User: The target is a bacterial Ig-like domain-containing protein: MDPDGNPYKVYVNVCAEFNADGSLVPLSFVWEDGTRYTIDRVTDVRLAASLKAGGIGMRYTCRVRGRLTYLFLDDNRWFMERKGV

The starting binder is a nanobody, numbered sequentially along its chain: QVQLVESGGGSVQAGGSLRLSCAASGYTLSDKAMGWFRQAPGKEREGVAALISLARFRFYADSVKGRFTVSLDNAKNTVYLQMNSLKPEDTALYYCAASSGSFSQLFDPGDADYWGQGTQVTVSA

Here is the predicted structure of the unmutated complex.
Amino acid sequence: MDPDGNPYKVYVNVCAEFNADGSLVPLSFVWEDGTRYTIDRVTDVRLAASLKAGGIGMRYTCRVRGRLTYLFLDDNRWFMERKGV
Amino acid sequence: QVQLVESGGGSVQAGGSLRLSCAASGYTLSDKAMGWFRQAPGKEREGVAALISLARFRFYADSVKGRFTVSLDNAKNTVYLQMNSLKPEDTALYYCAASSGSFSQLFDPGDADYWGQGTQVTVSA
């Protein structure tokens, strides 16, 4: 645990498909309340900083339940930003 | 200094297959985004497929999903576009593009840092 822990950084469990062609596709994540969210589509993938959670990672822009949200991968750990409001 | 050279274009009848290659020099593809774009006469250049190498993630235009596959051979520093079940509507000049950033599902040509000169694909009915 980072001693300066960020209350906006939420590590999440992710179900991902590792395909025979070598690709990696995140399919769902479990939020901190235990709810599983299906990722309907990934629309963008790039290295990016998380402004709220801090740090840099591969940022996946995901359509989830009609909205866009970010899912980050860094050092084989998946995290998301907790929304402020 | 950076060059992207496409090859593998040609003429084929509908239902046929072609494999395009894009060999890079002066630029290592394994940590870049690569894209294939195409332009038919009288039309705007449109995205076809992209590979985000570090993420092992691929995007495809809806019109080519299931028929086209993008891949990278790191040892040859070459990206490929395998085109199966070709249709006359696939007739176009095909361009390879590379970005140190990324390409999204929207396939913005402005994201490209480098372009190849293009290879012609002609699909006859």

Model: All the structures and effects described here are computed predictions, and none has been measured in an experiment.

User: How does binding shift, if at all, with I52F?

Model: It is predicted to shift sharply downward. The binder's I52, in CDR2, rests against target V45, and with phenylalanine there the complex can no longer be modelled with confidence. A rigid ring may be too bulky for this small hydrophobic contact. The starting design remains the reference.

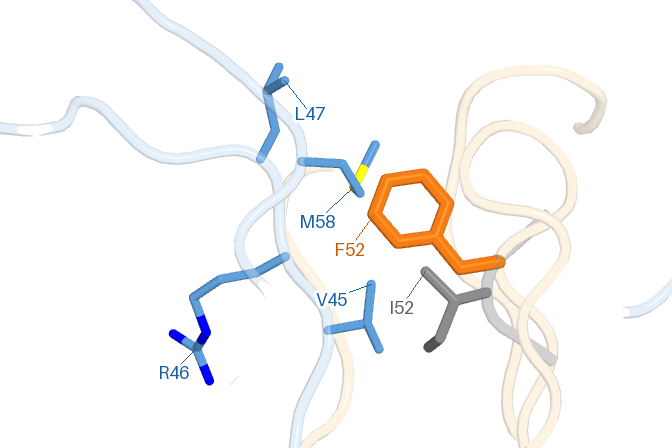
I52F near target V45, R46, L47 and M58, with the old side chain gray, the new one orange and target residues blue. In every panel, a dashed line is a polar contact in that particular model; the text counts only contacts that most of the models share.

User: Does S104D damage the interface?

Model: Yes, predicted binding suffers badly. The binder's S104, in CDR3, lies against target D44, and the mutant finds no reliable binding position. Aspartate would put one negative charge beside another, so repulsion is a plausible cause.

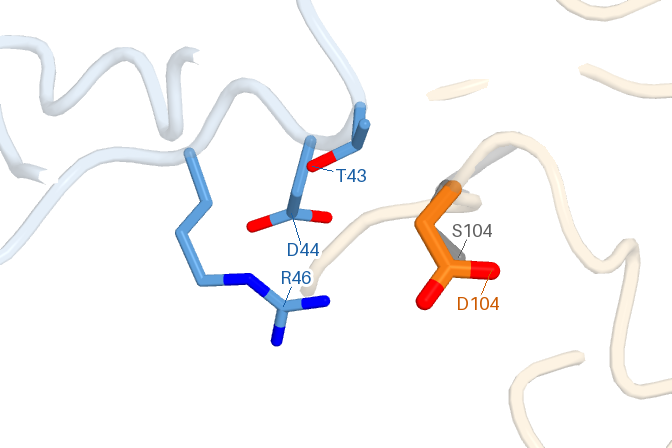
S104D beside target T43, D44 and R46.

User: How would S104Y change engagement with the target?

Model: It greatly weakens predicted engagement, leaving no dependable model of the complex. Tyrosine is uncharged, so repulsion from target D44 cannot account for both substitutions here. The position may also have little room for anything larger than serine.

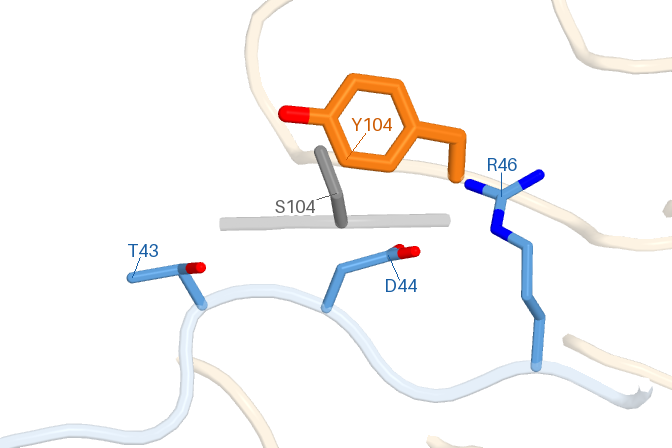
S104Y laid onto the reference pose, near target T43, D44 and R46.

User: Does A55Y push affinity up or down?

Model: Far down, by prediction. The binder's A55, in CDR2, touches target M58 with a side chain that is just a methyl group. The tyrosine mutant cannot be placed confidently, which suggests that this part of the loop sits too close to the target to fit a ring.

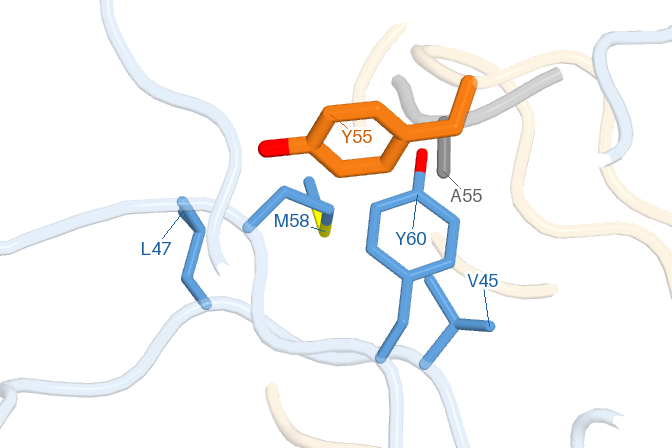
A55Y overlaid on the reference pose, with target V45, L47, M58 and Y60.

User: Suppose Q105Y is introduced. What happens to binding?

Model: It is expected to weaken severely. In CDR3, the binder's Q105 lies along target R41 and T43, and its backbone hydrogen-bonds to that of T43. Tyrosine could in principle keep the backbone bond, yet no convincing complex emerges. A stiff ring may fit this polar spot less well than a flexible chain.

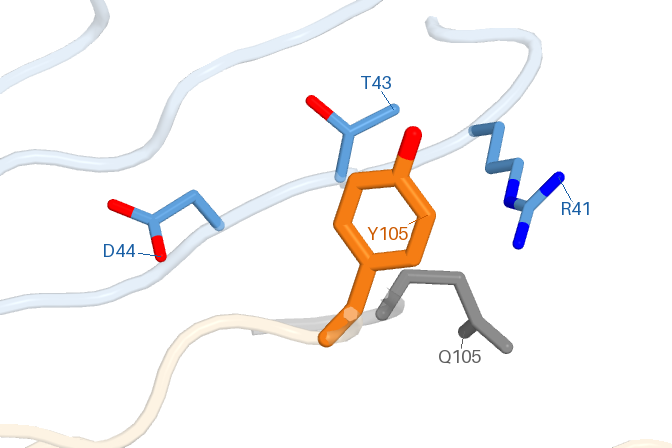
Q105Y next to target R41, T43 and D44.

User: With F57W, does the nanobody become a poorer binder?

Model: Yes, a much poorer one in the prediction. The binder's F57, in CDR2, nestles among target V25, V42 and V45, a hydrophobic patch well suited to a phenyl ring. With tryptophan the binding arrangement becomes uncertain, perhaps because the larger ring system does not match the patch's shape.

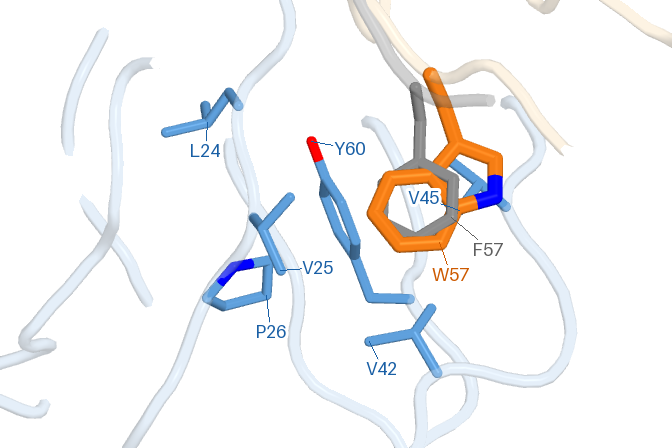
F57W among target V25, V42, V45 and Y60.

User: How does binding shift with I52V and F59H together?

Model: The predicted shift is steeply downward, with no trustworthy pose. Valine shortens the binder side chain that meets target V45, while histidine replaces a CDR2 phenyl ring lying across target T43, D44 and V45 with a smaller, more polar one. Either could loosen the fit, and this mutant cannot separate them.

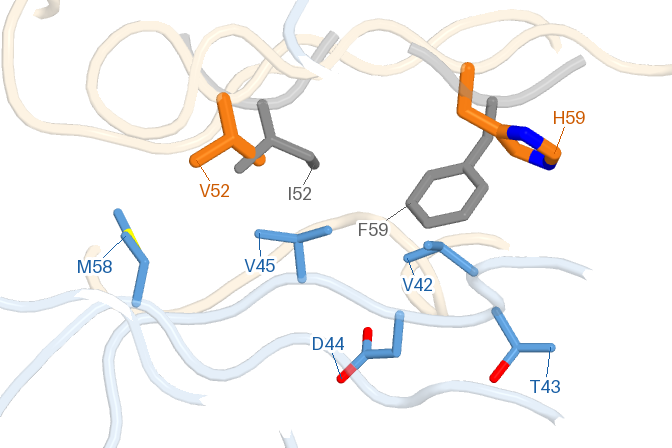
I52V and F59H with target V42, T43, D44, V45 and M58.

User: Does F103M harm the interface?

Model: Yes, modelled binding suffers heavily, and the mutant has no well-defined place on the target. The binder's F103 only grazes target D44, so its contacts don't explain the loss. The ring might support the shape of CDR3 from within the nanobody.

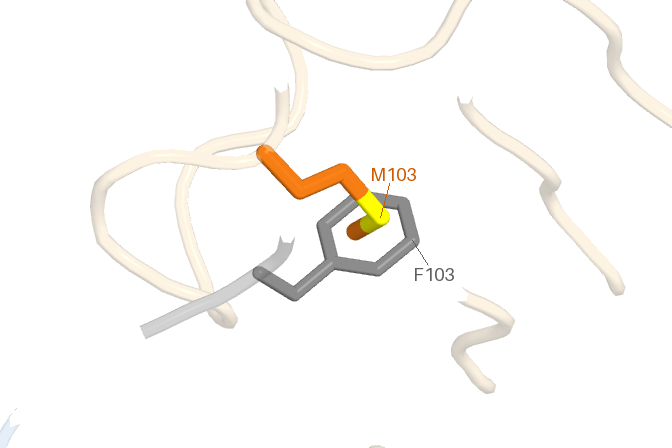
F103M laid onto the reference pose, with no target residue close enough to be drawn.

User: What do I52A and S102P together do to engagement?

Model: They are predicted to weaken it drastically, and the pose becomes unreliable. Alanine removes most of the binder side chain that meets target V45. In CDR3, the binder's S102 hydrogen-bonds to the V45 backbone and leans on target R46, whereas proline cannot donate a hydrogen bond and constrains the loop. Either substitution could be responsible.

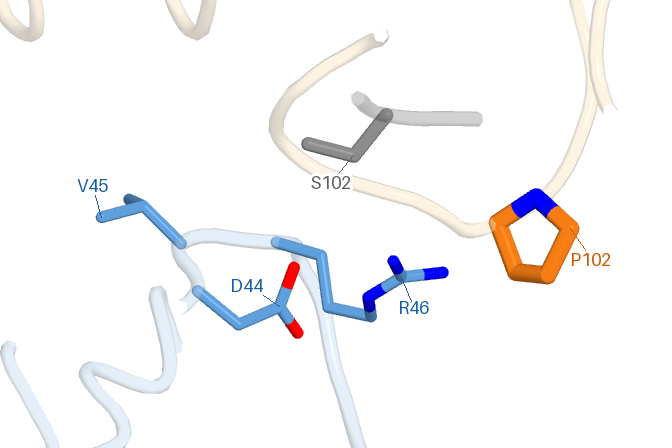
S102P overlaid on the reference pose, near target D44, V45 and R46.

User: Do F57L and D111G together move affinity up or down?

Model: Well down, according to the prediction, which gives no credible complex. Leucine is still hydrophobic, but may cover target V25, V42 and V45 less fully than phenylalanine. The binder's D111 has no steady contact with the target, though glycine there could make CDR3 floppier. The two effects cannot be told apart.

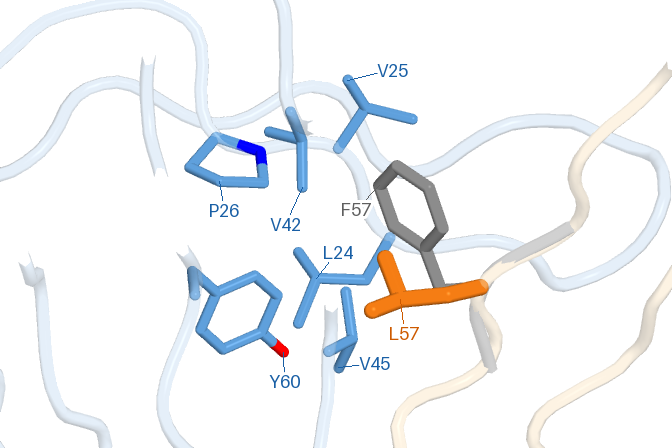
F57L laid onto the reference pose, among target V25, V42, V45 and Y60.

User: Suppose I52V and Q105E are both introduced. What happens to binding?

Model: It is predicted to improve, and this mutant becomes the reference. The binder's V52 still meets target V45. E105 keeps glutamine's contacts with target R41 and T43, including the backbone hydrogen bond, and adds a salt bridge to R41. Gaining a complementary charge with almost no change of shape is the likeliest explanation, although neither substitution is tested alone. Since valine is acceptable here, F59H looks the more suspect member of the earlier pair.

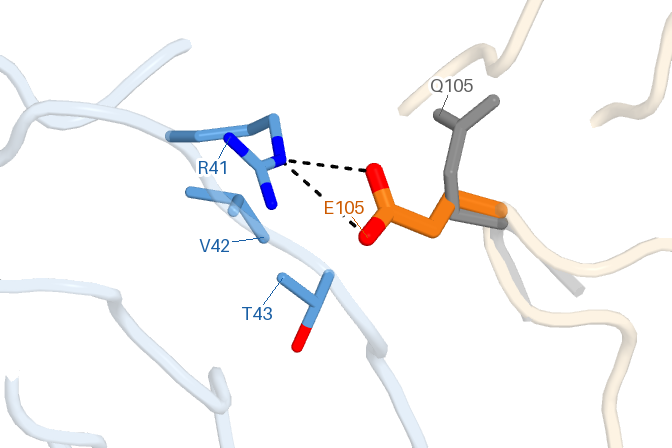
Q105E beside target R41, V42 and T43.

User: Does adding L54Y make it a poorer binder?

Model: No, it is predicted to be about as good as before. The binder's L54, in CDR2, hardly reaches target M58, while tyrosine lies against R46, L47 and M58. Elsewhere, binder R58 settles against target D21 and binder F59 loses touch with target V45. There seems to be room for a ring, but the added contact brings no clear benefit, so the reference keeps leucine.

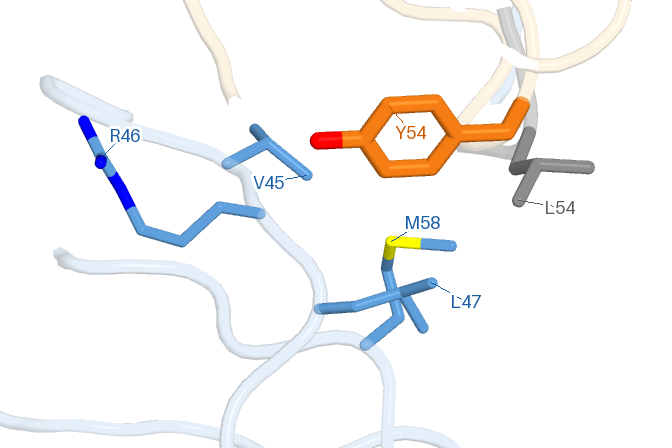
L54Y near target V45, R46, L47 and M58.

User: How does binding shift with R56F and F59P together?

Model: It shifts far downward in the prediction, with no settled pose. The binder's R56, in CDR2, lies along target S23 and L24 and forms a backbone-to-backbone hydrogen bond with L24. Phenylalanine removes its charge and flexibility, while proline at 59 removes the ring covering target T43, D44 and V45 and may distort the backbone. The loss cannot be assigned to either alone.

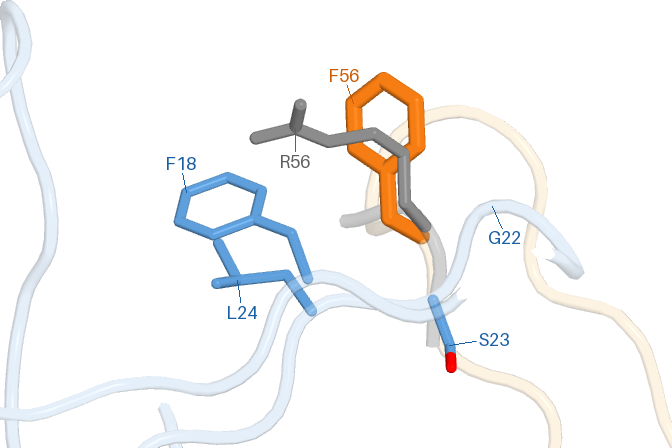
R56F with target F18, G22, S23 and L24.

User: Does A55M damage the interface?

Model: Yes, predicted binding suffers greatly. In the current reference, the binder's A55 touches target V45 and M58, and methionine keeps both and reaches R46 too. The shifts at binder R58 and F59 match those seen with L54Y, so the contacts don't readily explain the drop. Together with A55Y, it suggests that bulk at 55 prevents the loop from seating well.

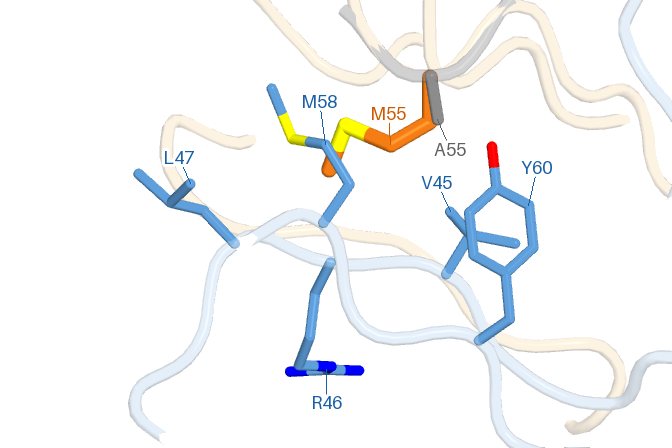
A55M among target V45, R46, L47, M58 and Y60.

User: How do L54R and F59R together change engagement?

Model: They weaken modelled engagement substantially. The binder's R54 contacts target M58 and forms a salt bridge with target D74, and binder A55 gains a backbone hydrogen bond to target Y60. However, R59 trades the ring's broad contact with target T43, D44 and V45 for a hydrogen bond to the V42 backbone.

Binder F57 also loses target V25, S102 loses its bond to the V45 backbone, and S104 leaves D44. The new polar contacts apparently cannot make up for disruption across both loops, whichever substitution causes it.

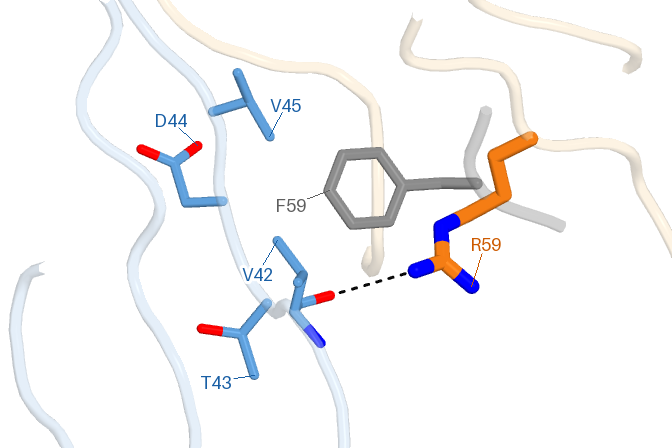
F59R alongside target V42, T43, D44 and V45.

User: Do A55F and E105Q together push affinity up or down?

Model: Strongly down, by prediction, and no reliable complex forms. Phenylalanine puts a ring where the binder's alanine meets target V45 and M58, and glutamine gives up the charge that pairs with target R41. Crowding at 55 would fit the earlier mutants, but the lost salt bridge may contribute too.

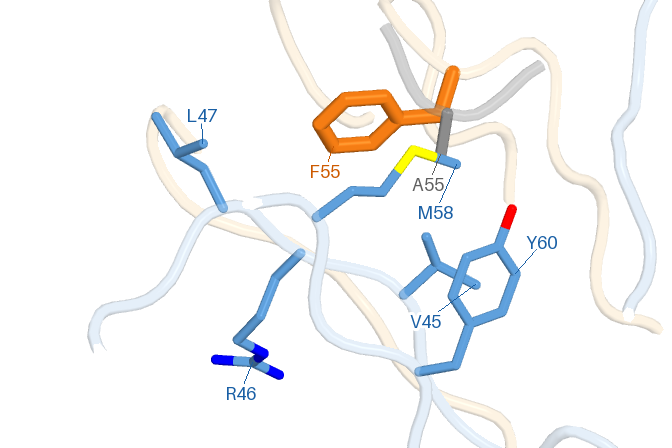
A55F near target V45, R46, L47, M58 and Y60.

User: Suppose A55G is introduced. What happens to binding?

Model: It is expected to improve, and this mutant becomes the reference. Alanine's contacts with target V45 and M58 give way to a hydrogen bond between the binder's G55 backbone and target Y60. Glycine may let the loop approach more closely or bend more comfortably, which fits the poor results with large side chains here.

Binder R58 also gains contact with target D21, while F59 loses target V45. Both shifts occur with L54Y and A55M as well, so they are unlikely to explain the gain. Binder E105 no longer rests against target R41 but keeps its salt bridge.

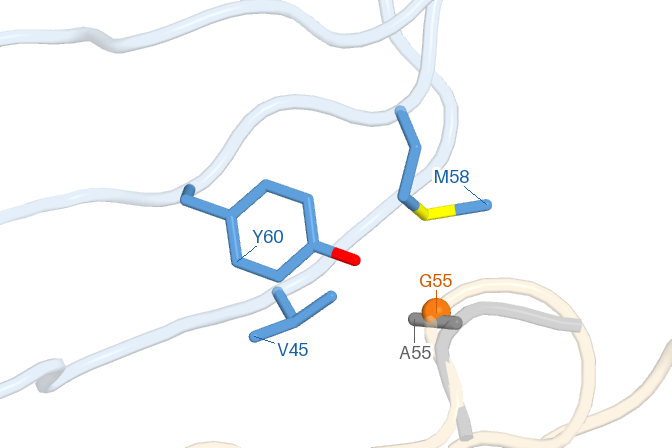
A55G with target V45, M58 and Y60.

User: With R58P, does the nanobody become a poorer binder?

Model: Yes, a far poorer one is predicted, with no dependable pose. The binder's R58, in CDR2, lies against target D21, hydrogen-bonds to its backbone and forms a salt bridge with its side chain. Proline cannot supply those polar interactions and may also bend the chain between binder F57 and F59.

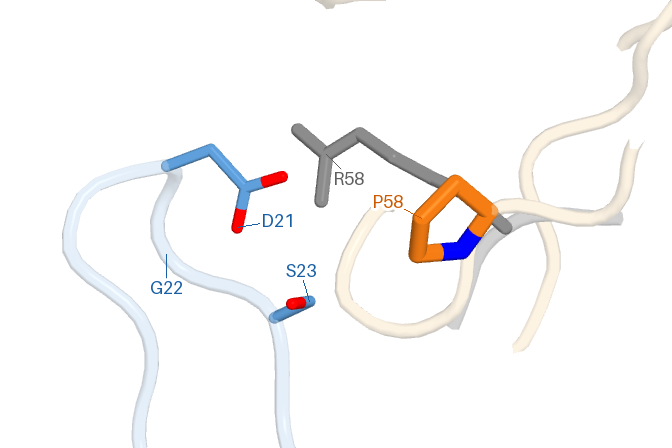
R58P overlaid on the reference pose, near target D21, G22 and S23.

User: How does binding shift with V52G and G55A together?

Model: The prediction shifts sharply downward, and the binder cannot be confidently placed. Glycine at 52 removes the side chain that meets target V45, and alanine at 55 may cost the bond to target Y60. This mutant differs from the previous reference, which also has A55, only by V52G. That points to a need for a side chain at 52.

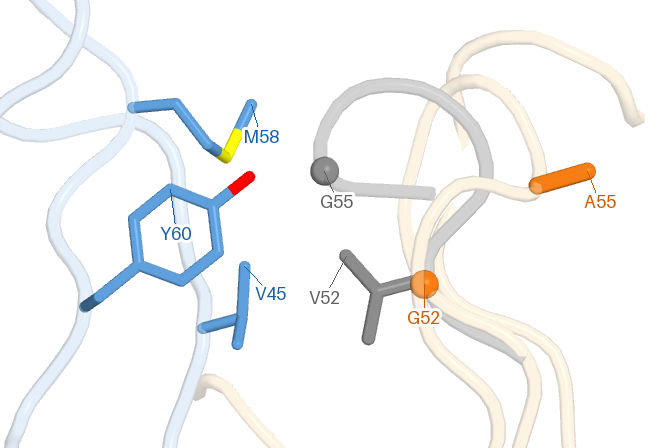
V52G and G55A laid onto the reference pose, with target V45, M58 and Y60.

User: Which design is best overall, and what does this target want from a binder?

Model: The best carries I52V, A55G and Q105E, and is predicted to bind better than the starting design, with a confidently modelled interface.

Its sequence is: QVQLVESGGGSVQAGGSLRLSCAASGYTLSDKAMGWFRQAPGKEREGVAALVSLGRFRFYADSVKGRFTVSLDNAKNTVYLQMNSLKPEDTALYYCAASSGSFSELFDPGDADYWGQGTQVTVSA

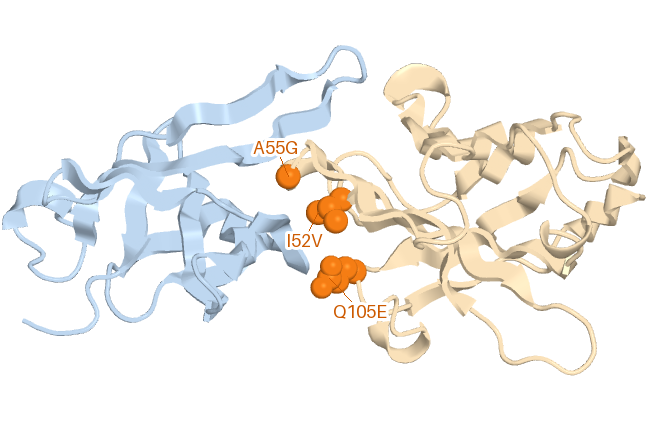
The final complex, with the target pale blue, the binder pale orange and the side chains that differ from the start as orange spheres.

The predictions favor a close fit by CDR2 and CDR3 along the target strand from R41 to R46. On the binder, they favor a medium, branched hydrophobic residue at 52 against target V45, phenylalanine at 57 on target V25, V42 and V45, and glycine at 55, whose backbone bonds to target Y60. Phenylalanine at 59 covers target T43 and D44, and serine at 102 bonds to the V45 backbone, though these two are only ever replaced alongside another substitution.

Around that core they favor complementary charge, with binder E105 facing target R41 and binder R58 facing target D21. Backbone hydrogen bonds from binder R56 to target L24 and from E105 to target T43 help define the pose. Serine is preferred at 104, and F103 is worth keeping despite its slight contact.

They disfavor bulky side chains at 55, aromatic rings in place of the residues at 52, 104 and 105, tryptophan at 57, glycine at 52, an acid facing target D44, and proline at 58. Position 54 accepts tyrosine without a clear gain, so extra contact alone is no guide to better predicted binding.